# Nanobody design against a cysteine-rich CPCC domain protein

The target is a cysteine-rich CPCC domain-containing protein from Tenericutes bacterium ADurb.BinA124.

Target sequence: MEEQRIKDGMKECMVCHNFTLPKKSKFEICEICKWQNDEVAHDNPDEPSGGPNEMSLNEARKAWREGRPIK

Starting nanobody, numbered sequentially along the chain: QVQLVESGGGLVQAGGSLRLSCAASERIDSFNGMGWFRQAPGKEREFVAAIYIASGYLDYADSVKGRFTISRDNNKNTISLQMNSLKPEDTAVYYCAAPVLRLSGGRYERTFHWGQGTQVTVSS

Predicted starting complex, target first:
């Protein structure tokens, strides 16, 4: 299971891997890729969490890799 | 504006190795990654591997994990793809790709820049 890294006081977005989230973010939206941080989605990356994102984490990663919007 | 030039393709027997390189003409923004896609005849272009420059995160398609390694050259705007344990199904044109982020109207937009491709052929 991947951990979100911290760099310069910012937390890693687990979709685009930029450091765009507040250190204590639980639900902030990444300004770059628009993934909303969601611990349940990160713990179950192949399943939609039932939370703020329509996609699972791995679906969002695939969309990002291919240049499609994240929902 | 950004130009990407691939090299290192060729013909190799199954089980063999190749190393691809991609040189970028400009410095790539830390919010952009660089990576590799491939396209076999009659198939859609598919993701292979990427390096996310800001974090150093390495990302691989499931079909190549454990066999391919993407890396960045410390001296250059160059990435490489070390391809080991090659299989006939790895036969494809390999494209280097660099997403460029532009902030437009308060939103980030991504545009992919592509190289011209280098042929990799793996014989059985």
């Amino acid at each position: 299971m991947e951990e979100q890294r911290i760099k310069d006081g910012m937390k890693e977005c687990m979709v685009c891997h930029n450091f765009t989230l507040p250190k204590k973010s639980k639900f902030e939206i990444c300004e770059i890729c628009k993934w909303q941080n969601d611990e349940v989605a990160h713990d179950n990356p192949d399943e939609p969490s039932g939370g703020p994102n329509e996609m699972s984490l791995n679906e969002a990663r695939k969309a990002w890799r291919e240049g499609r919007p994240i929902k | 504006q950004v130009q990407l030039v691939e090299s290192g393709g060729g013909l190799v027997q199954a089980g063999g190795s190749l190393r691809l390189s991609c040189a970028a003409s400009e410095r790539i923004d830390s919010f952009n990654g660089m990576g590799w896609f491939r396209q076999a005849p009659g198939k859609e272009r598919e993701f292979v591997a990427a390096i996310y420059i800001a974090s150093g995160y390495l990302d691989y398609a499931d079909s190549v994990k454990g066999r391919f390694t993407i890396s960045r050259d410390n001296n250059k705007n160059t990435i490489s793809l070390q391809m080991n344990s090659l299989k006939p199904e790895d036969t494809a044109v390999y494209y280097c790709a660099a997403p460029v982020l532009r902030l437009s109207g308060g939103r980030y937009e991504r545009t992919f820049h592509w190289g011209q491709g280098t042929q990799v052929t793996v014989s059985s």

All structures and binding outcomes here are computer predictions, not measurements.

## CDR3 and CDR2 across the interface

Problem: The starting nanobody is the first baseline. What happens on changing its CDR3 residue Arg110 to Pro?

Solution: The variant is predicted to bind far worse. Arg110 rests against target Trp64 and hydrogen-bonds to its backbone. Proline cannot donate that bond and may distort the loop, although the variant's placement is too uncertain to tell.

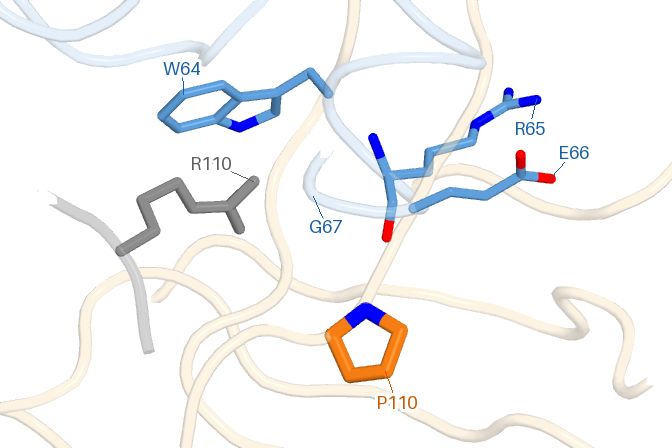
Arg110 to Pro overlaid on the baseline pose near Trp64 and Gly67, with the old side chain gray, the new one orange and target residues blue. These views use one predicted model apiece and draw its polar contacts as dashes; only those that persist from model to model count as bonds in the text.

Problem: How does the nanobody fare with Ala54 to Met and Ser55 to Pro in CDR2, plus Phe112 to Gln in CDR3?

Solution: It ranks far worse, with no reliable pose. In the baseline, Ser55 hydrogen-bonds to target Arg5 and His17, Phe112 lies against target Glu66 and Gly67, and Ala54 only grazes the surface. Any of the substitutions could be responsible.

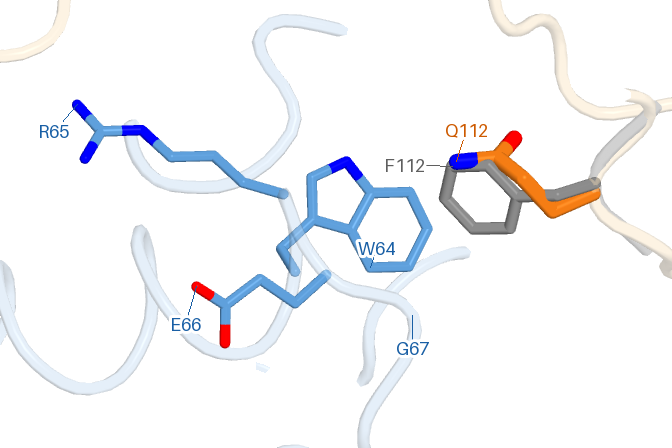
Phe112 to Gln overlaid on the baseline pose near target Glu66 and Gly67.

Problem: What follows from Gly56 to Leu in CDR2, with Tyr108 to Arg and Arg110 to Leu in CDR3?

Solution: Predicted binding is far worse, and the complex is poorly defined. Leucine cannot reproduce Arg110's side-chain hydrogen bond, arginine may suit target Ile32 less than Tyr108 does, and Leu56 adds bulk near target Arg5. These possibilities cannot be separated.

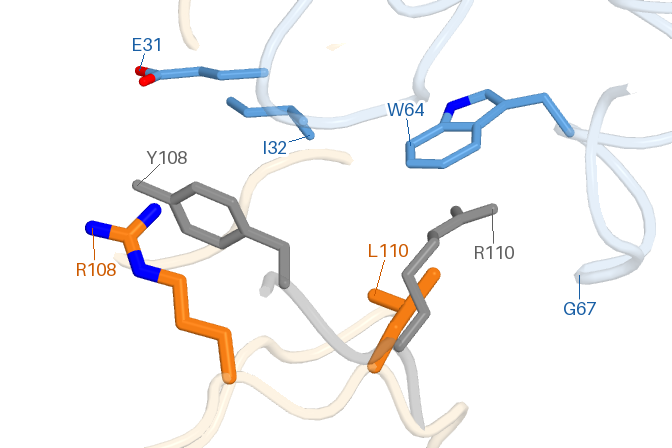
Tyr108 to Arg and Arg110 to Leu overlaid on the baseline pose near target Ile32 and Trp64.

Problem: What does Arg110 to Tyr do alone?

Solution: It is predicted to impair binding severely. No dependable pose emerges, but tyrosine's rigid ring may keep its hydroxyl from reaching the target Trp64 backbone as flexible arginine does.

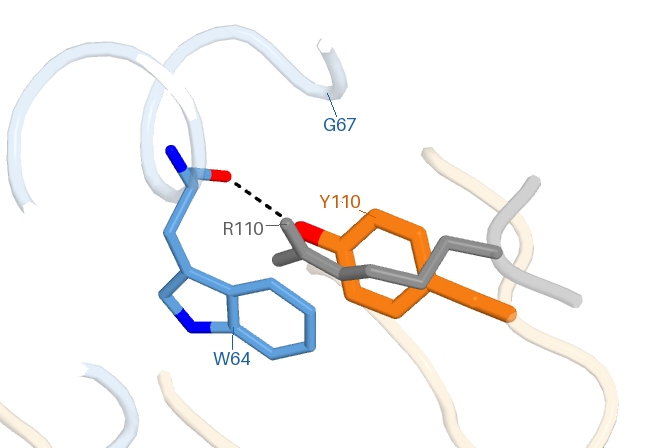
Arg110 to Tyr near target Trp64 and Gly67.

Problem: How do Ser55 to Ile, Leu101 to Ser and Phe112 to Tyr perform together?

Solution: The variant ranks far worse and cannot be placed confidently. Ile55 lacks serine's hydroxyl, while Ser101 in CDR3 gives up the hydrophobic bulk that meets target Trp64. Tyr112 adds a hydroxyl near target Glu66. The individual costs are unknown.

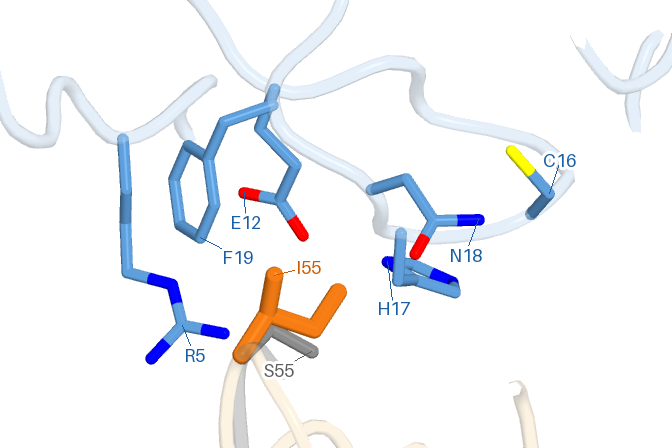
Ser55 to Ile overlaid on the baseline pose near target Arg5, His17 and Phe19.

Problem: What is the effect of Gly105 to Ser, Tyr108 to Trp and Arg110 to Gln, all in CDR3?

Solution: The variant is predicted to bind better and becomes the baseline. Gln110 preserves the packing and backbone hydrogen bond with target Trp64, so arginine's charge appears unnecessary. The larger Trp108 reaches target Glu31 as well as Ile32, while position 105 still makes no steady contact. No single substitution can be credited.

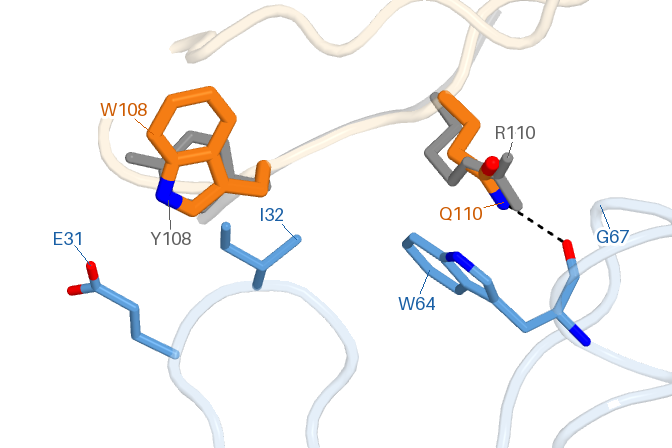
Arg110 to Gln and Tyr108 to Trp near target Glu31, Ile32 and Trp64.

Problem: How does Ala54 to Val affect this baseline?

Solution: It ranks worse and is set aside. Val54 meets target Phe19, but the hydrogen bond from Ala54's backbone to target Lys7 disappears. In this setting, the hydrophobic contact may not repay that loss.

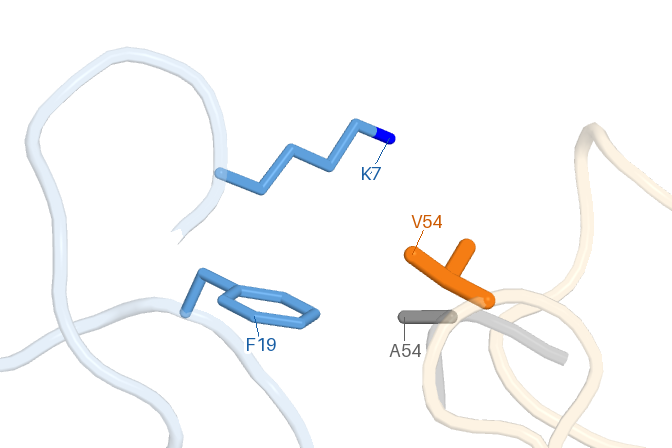
Ala54 to Val near target Lys7 and Phe19, with the baseline overlaid on the variant's pose.

## CDR3 around target Trp64 to Gly67

Problem: What results from Phe112 to Gly?

Solution: Binding is predicted to be far worse, with no trustworthy pose. Phe112 covers target Arg65, Glu66 and Gly67. Glycine removes that broad surface and may also loosen the loop.

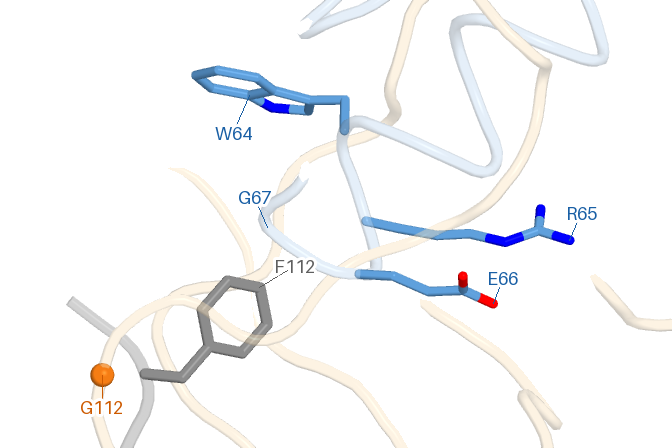
Phe112 to Gly overlaid on the baseline pose near target Arg65, Glu66 and Gly67.

Problem: What about Pro99 to Met, near the beginning of CDR3?

Solution: This is predicted to improve binding, and the baseline adopts it. Pro99 has no consistent target contact, and Met99 only brushes target Arg65. That hardly explains the gain; removing proline's constraint may let the loop settle differently.

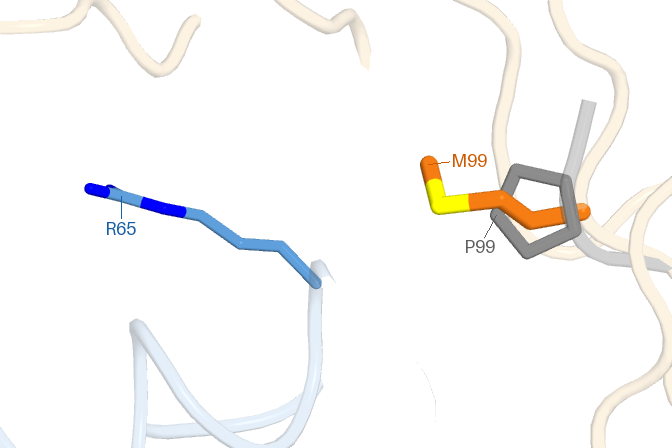
Pro99 to Met near target Arg65.

Problem: How does Gln110 to Phe compare with the baseline?

Solution: It ranks far worse. Phe110 lies against target Trp64 and Gly67 but loses the hydrogen bond to the Trp64 backbone. Packing alone seems insufficient here.

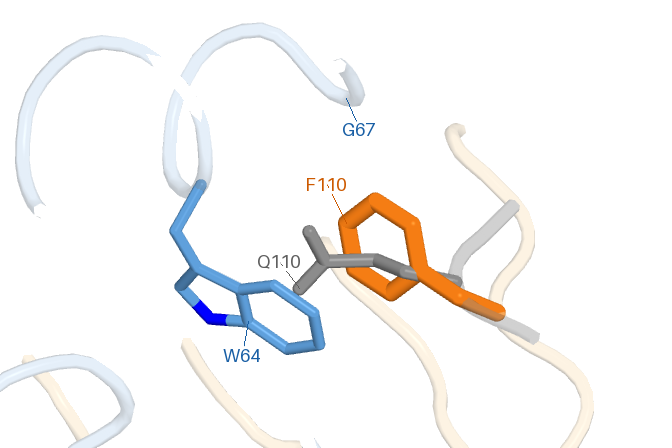
Gln110 to Phe near target Trp64 and Gly67.

## CDR2 at target His17 and CDR3 at target Ile32

Problem: What comes of combining Ser55 to Val, Met99 to His and Leu101 to Met?

Solution: The combination is predicted to bind far worse, and its pose is uncertain. Valine removes the serine hydroxyl near target His17, histidine replaces the flexible Met99, and Met101 reshapes a side chain that touches target Ile32 and Trp64. The cause remains unresolved.

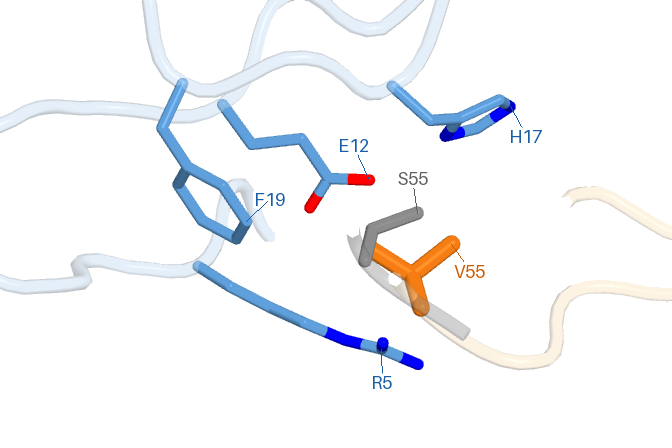
Ser55 to Val near target Arg5, His17 and Phe19.

Problem: What does Tyr57 to Gln do in CDR2?

Solution: Predicted binding is about the same, so the baseline stays. Gln57 still touches target His17 and hydrogen-bonds to target Arg5 instead of Glu2, while binder Ser55 loses its bond to the His17 backbone. These changes apparently balance.

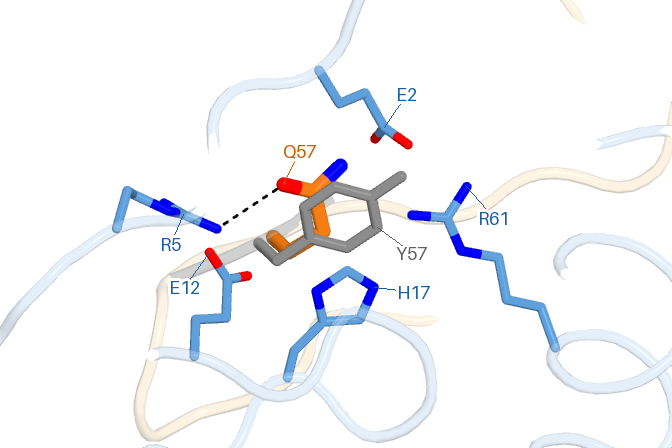
Tyr57 to Gln near target Glu2, Arg5 and His17.

Problem: What is the result of Ser55 to Tyr?

Solution: The variant ranks about level and is not kept. Serine's hydrogen bonds to target Arg5 and His17 vanish, as does the bond from Asn32 in CDR1 to target Asn18. The ring may compensate by resting against target Lys7, Asn18 and Phe19.

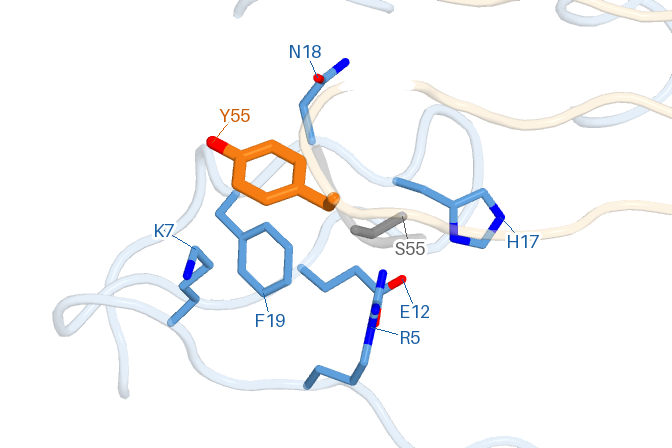
Ser55 to Tyr near target Lys7, Asn18 and Phe19.

Problem: And Ser55 to Asp?

Solution: The ranking barely moves, and serine stays. Asp55 trades serine's contacts for a salt bridge with positively charged target Arg5. Binder Tyr52 gains a hydrogen bond to target Trp64 and binder Tyr57 meets Arg5, but binder Asn32 loses its bond to target Asn18. Gains and losses seem to cancel.

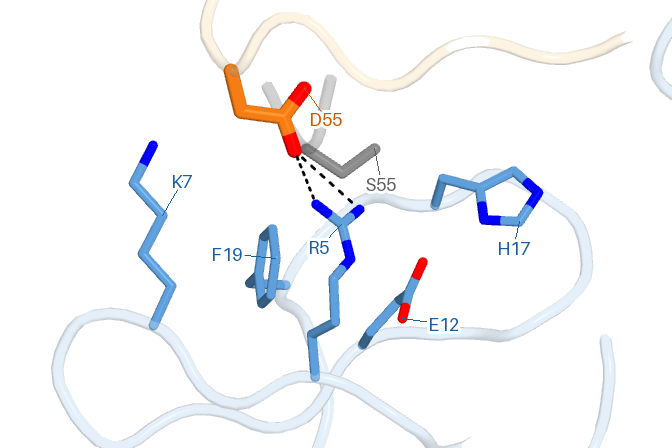
Ser55 to Asp near target Arg5 and His17.

Problem: How does Trp108 to Ile fare?

Solution: It leaves predicted binding essentially unchanged and is not adopted. Ile108 keeps the contact with target Ile32 but misses target Glu31, suggesting that hydrophobic contact with Ile32 is enough.

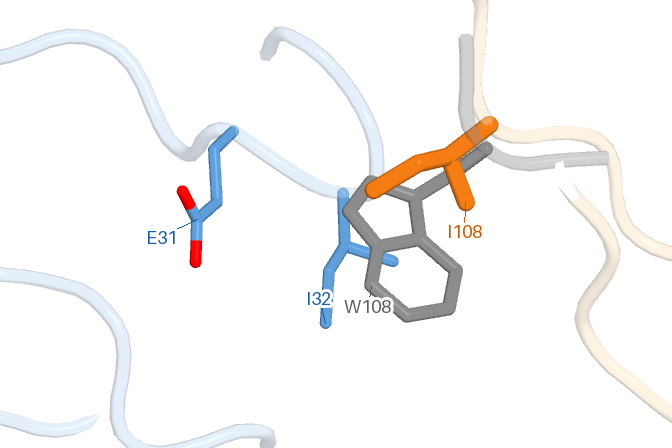
Trp108 to Ile near target Glu31 and Ile32.

Problem: What does Ala54 to Val do now that the baseline contains Met99?

Solution: The variant is predicted to bind better and becomes the baseline. The backbone bond to target Lys7 is again lost, and Val54 only skims target Lys7, Asn18 and Phe19. However, binder Met99 now rests against target Trp64. The earlier valine variant differs only in having Pro99, so the two positions appear coupled, perhaps through a shift in pose.

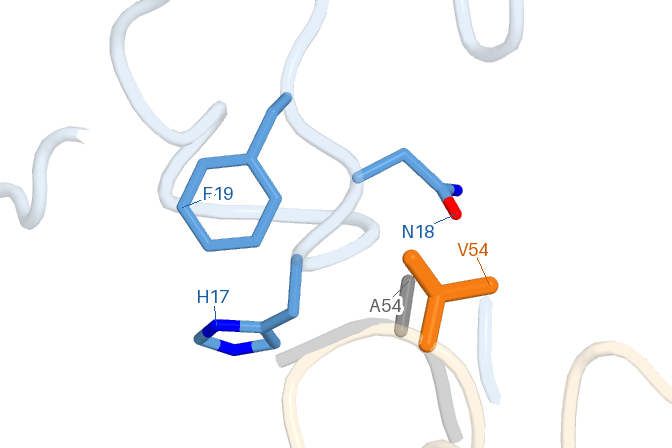
Ala54 to Val near target His17, Asn18 and Phe19.

Problem: What happens with Ser55 to His, Tyr57 to Lys and Asp59 to Tyr, all in CDR2?

Solution: The variant ranks far worse, without a credible pose, and is dropped. Tyr59 cannot form aspartate's salt bridge with target Arg65, Lys57 puts positive charge near target Arg5, and His55 may disturb serine's hydrogen bonds. None is tested alone.

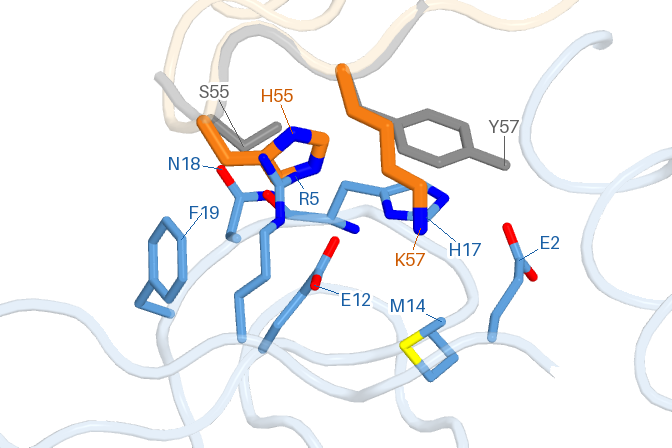
Ser55 to His and Tyr57 to Lys overlaid on the baseline pose near target Glu2, Arg5 and His17.

## The whole interface

The best design carries Ala54 to Val, Pro99 to Met, Gly105 to Ser, Tyr108 to Trp and Arg110 to Gln. It is predicted to bind far better than the starting nanobody, with moderate confidence in the modelled interface.

Final sequence: QVQLVESGGGLVQAGGSLRLSCAASERIDSFNGMGWFRQAPGKEREFVAAIYIVSGYLDYADSVKGRFTISRDNNKNTISLQMNSLKPEDTAVYYCAAMVLRLSSGRWEQTFHWGQGTQVTVSS

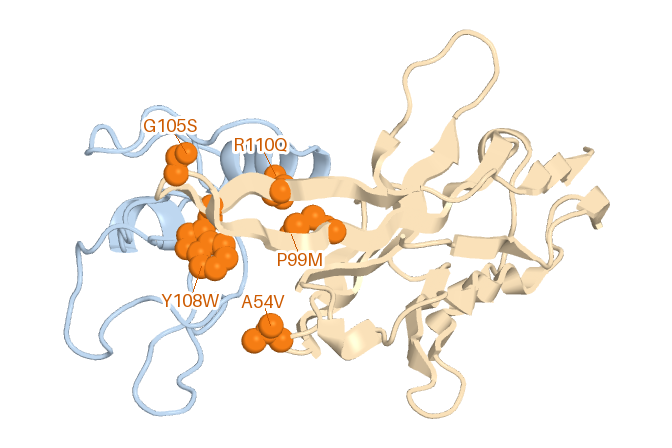
The final complex, with the target pale blue, the binder pale orange and side chains that differ from the start as orange spheres.

The predictions favor a binder that surrounds target Trp64 to Gly67. Binder position 110 suits a flexible hydrogen-bond donor, glutamine or arginine, that reaches the Trp64 backbone. Tyr52, Met99 and Leu101 cluster against the same tryptophan, and Phe112 covers target Glu66 and Gly67. Framework Phe47 and acidic Asp59 meet target Arg65, though neither is varied alone. At binder position 108, a hydrophobic side chain such as tryptophan or isoleucine suits target Ile32.

The target surface around Arg5, His17 and Phe19 appears more forgiving. Binder position 55 accepts serine, tyrosine or aspartate, and position 57 accepts tyrosine or glutamine, all capable of hydrogen bonding. Valine at 54 is favored with Met99 but not with Pro99. The clearest choices to avoid are proline, tyrosine or phenylalanine at 110 and glycine at 112.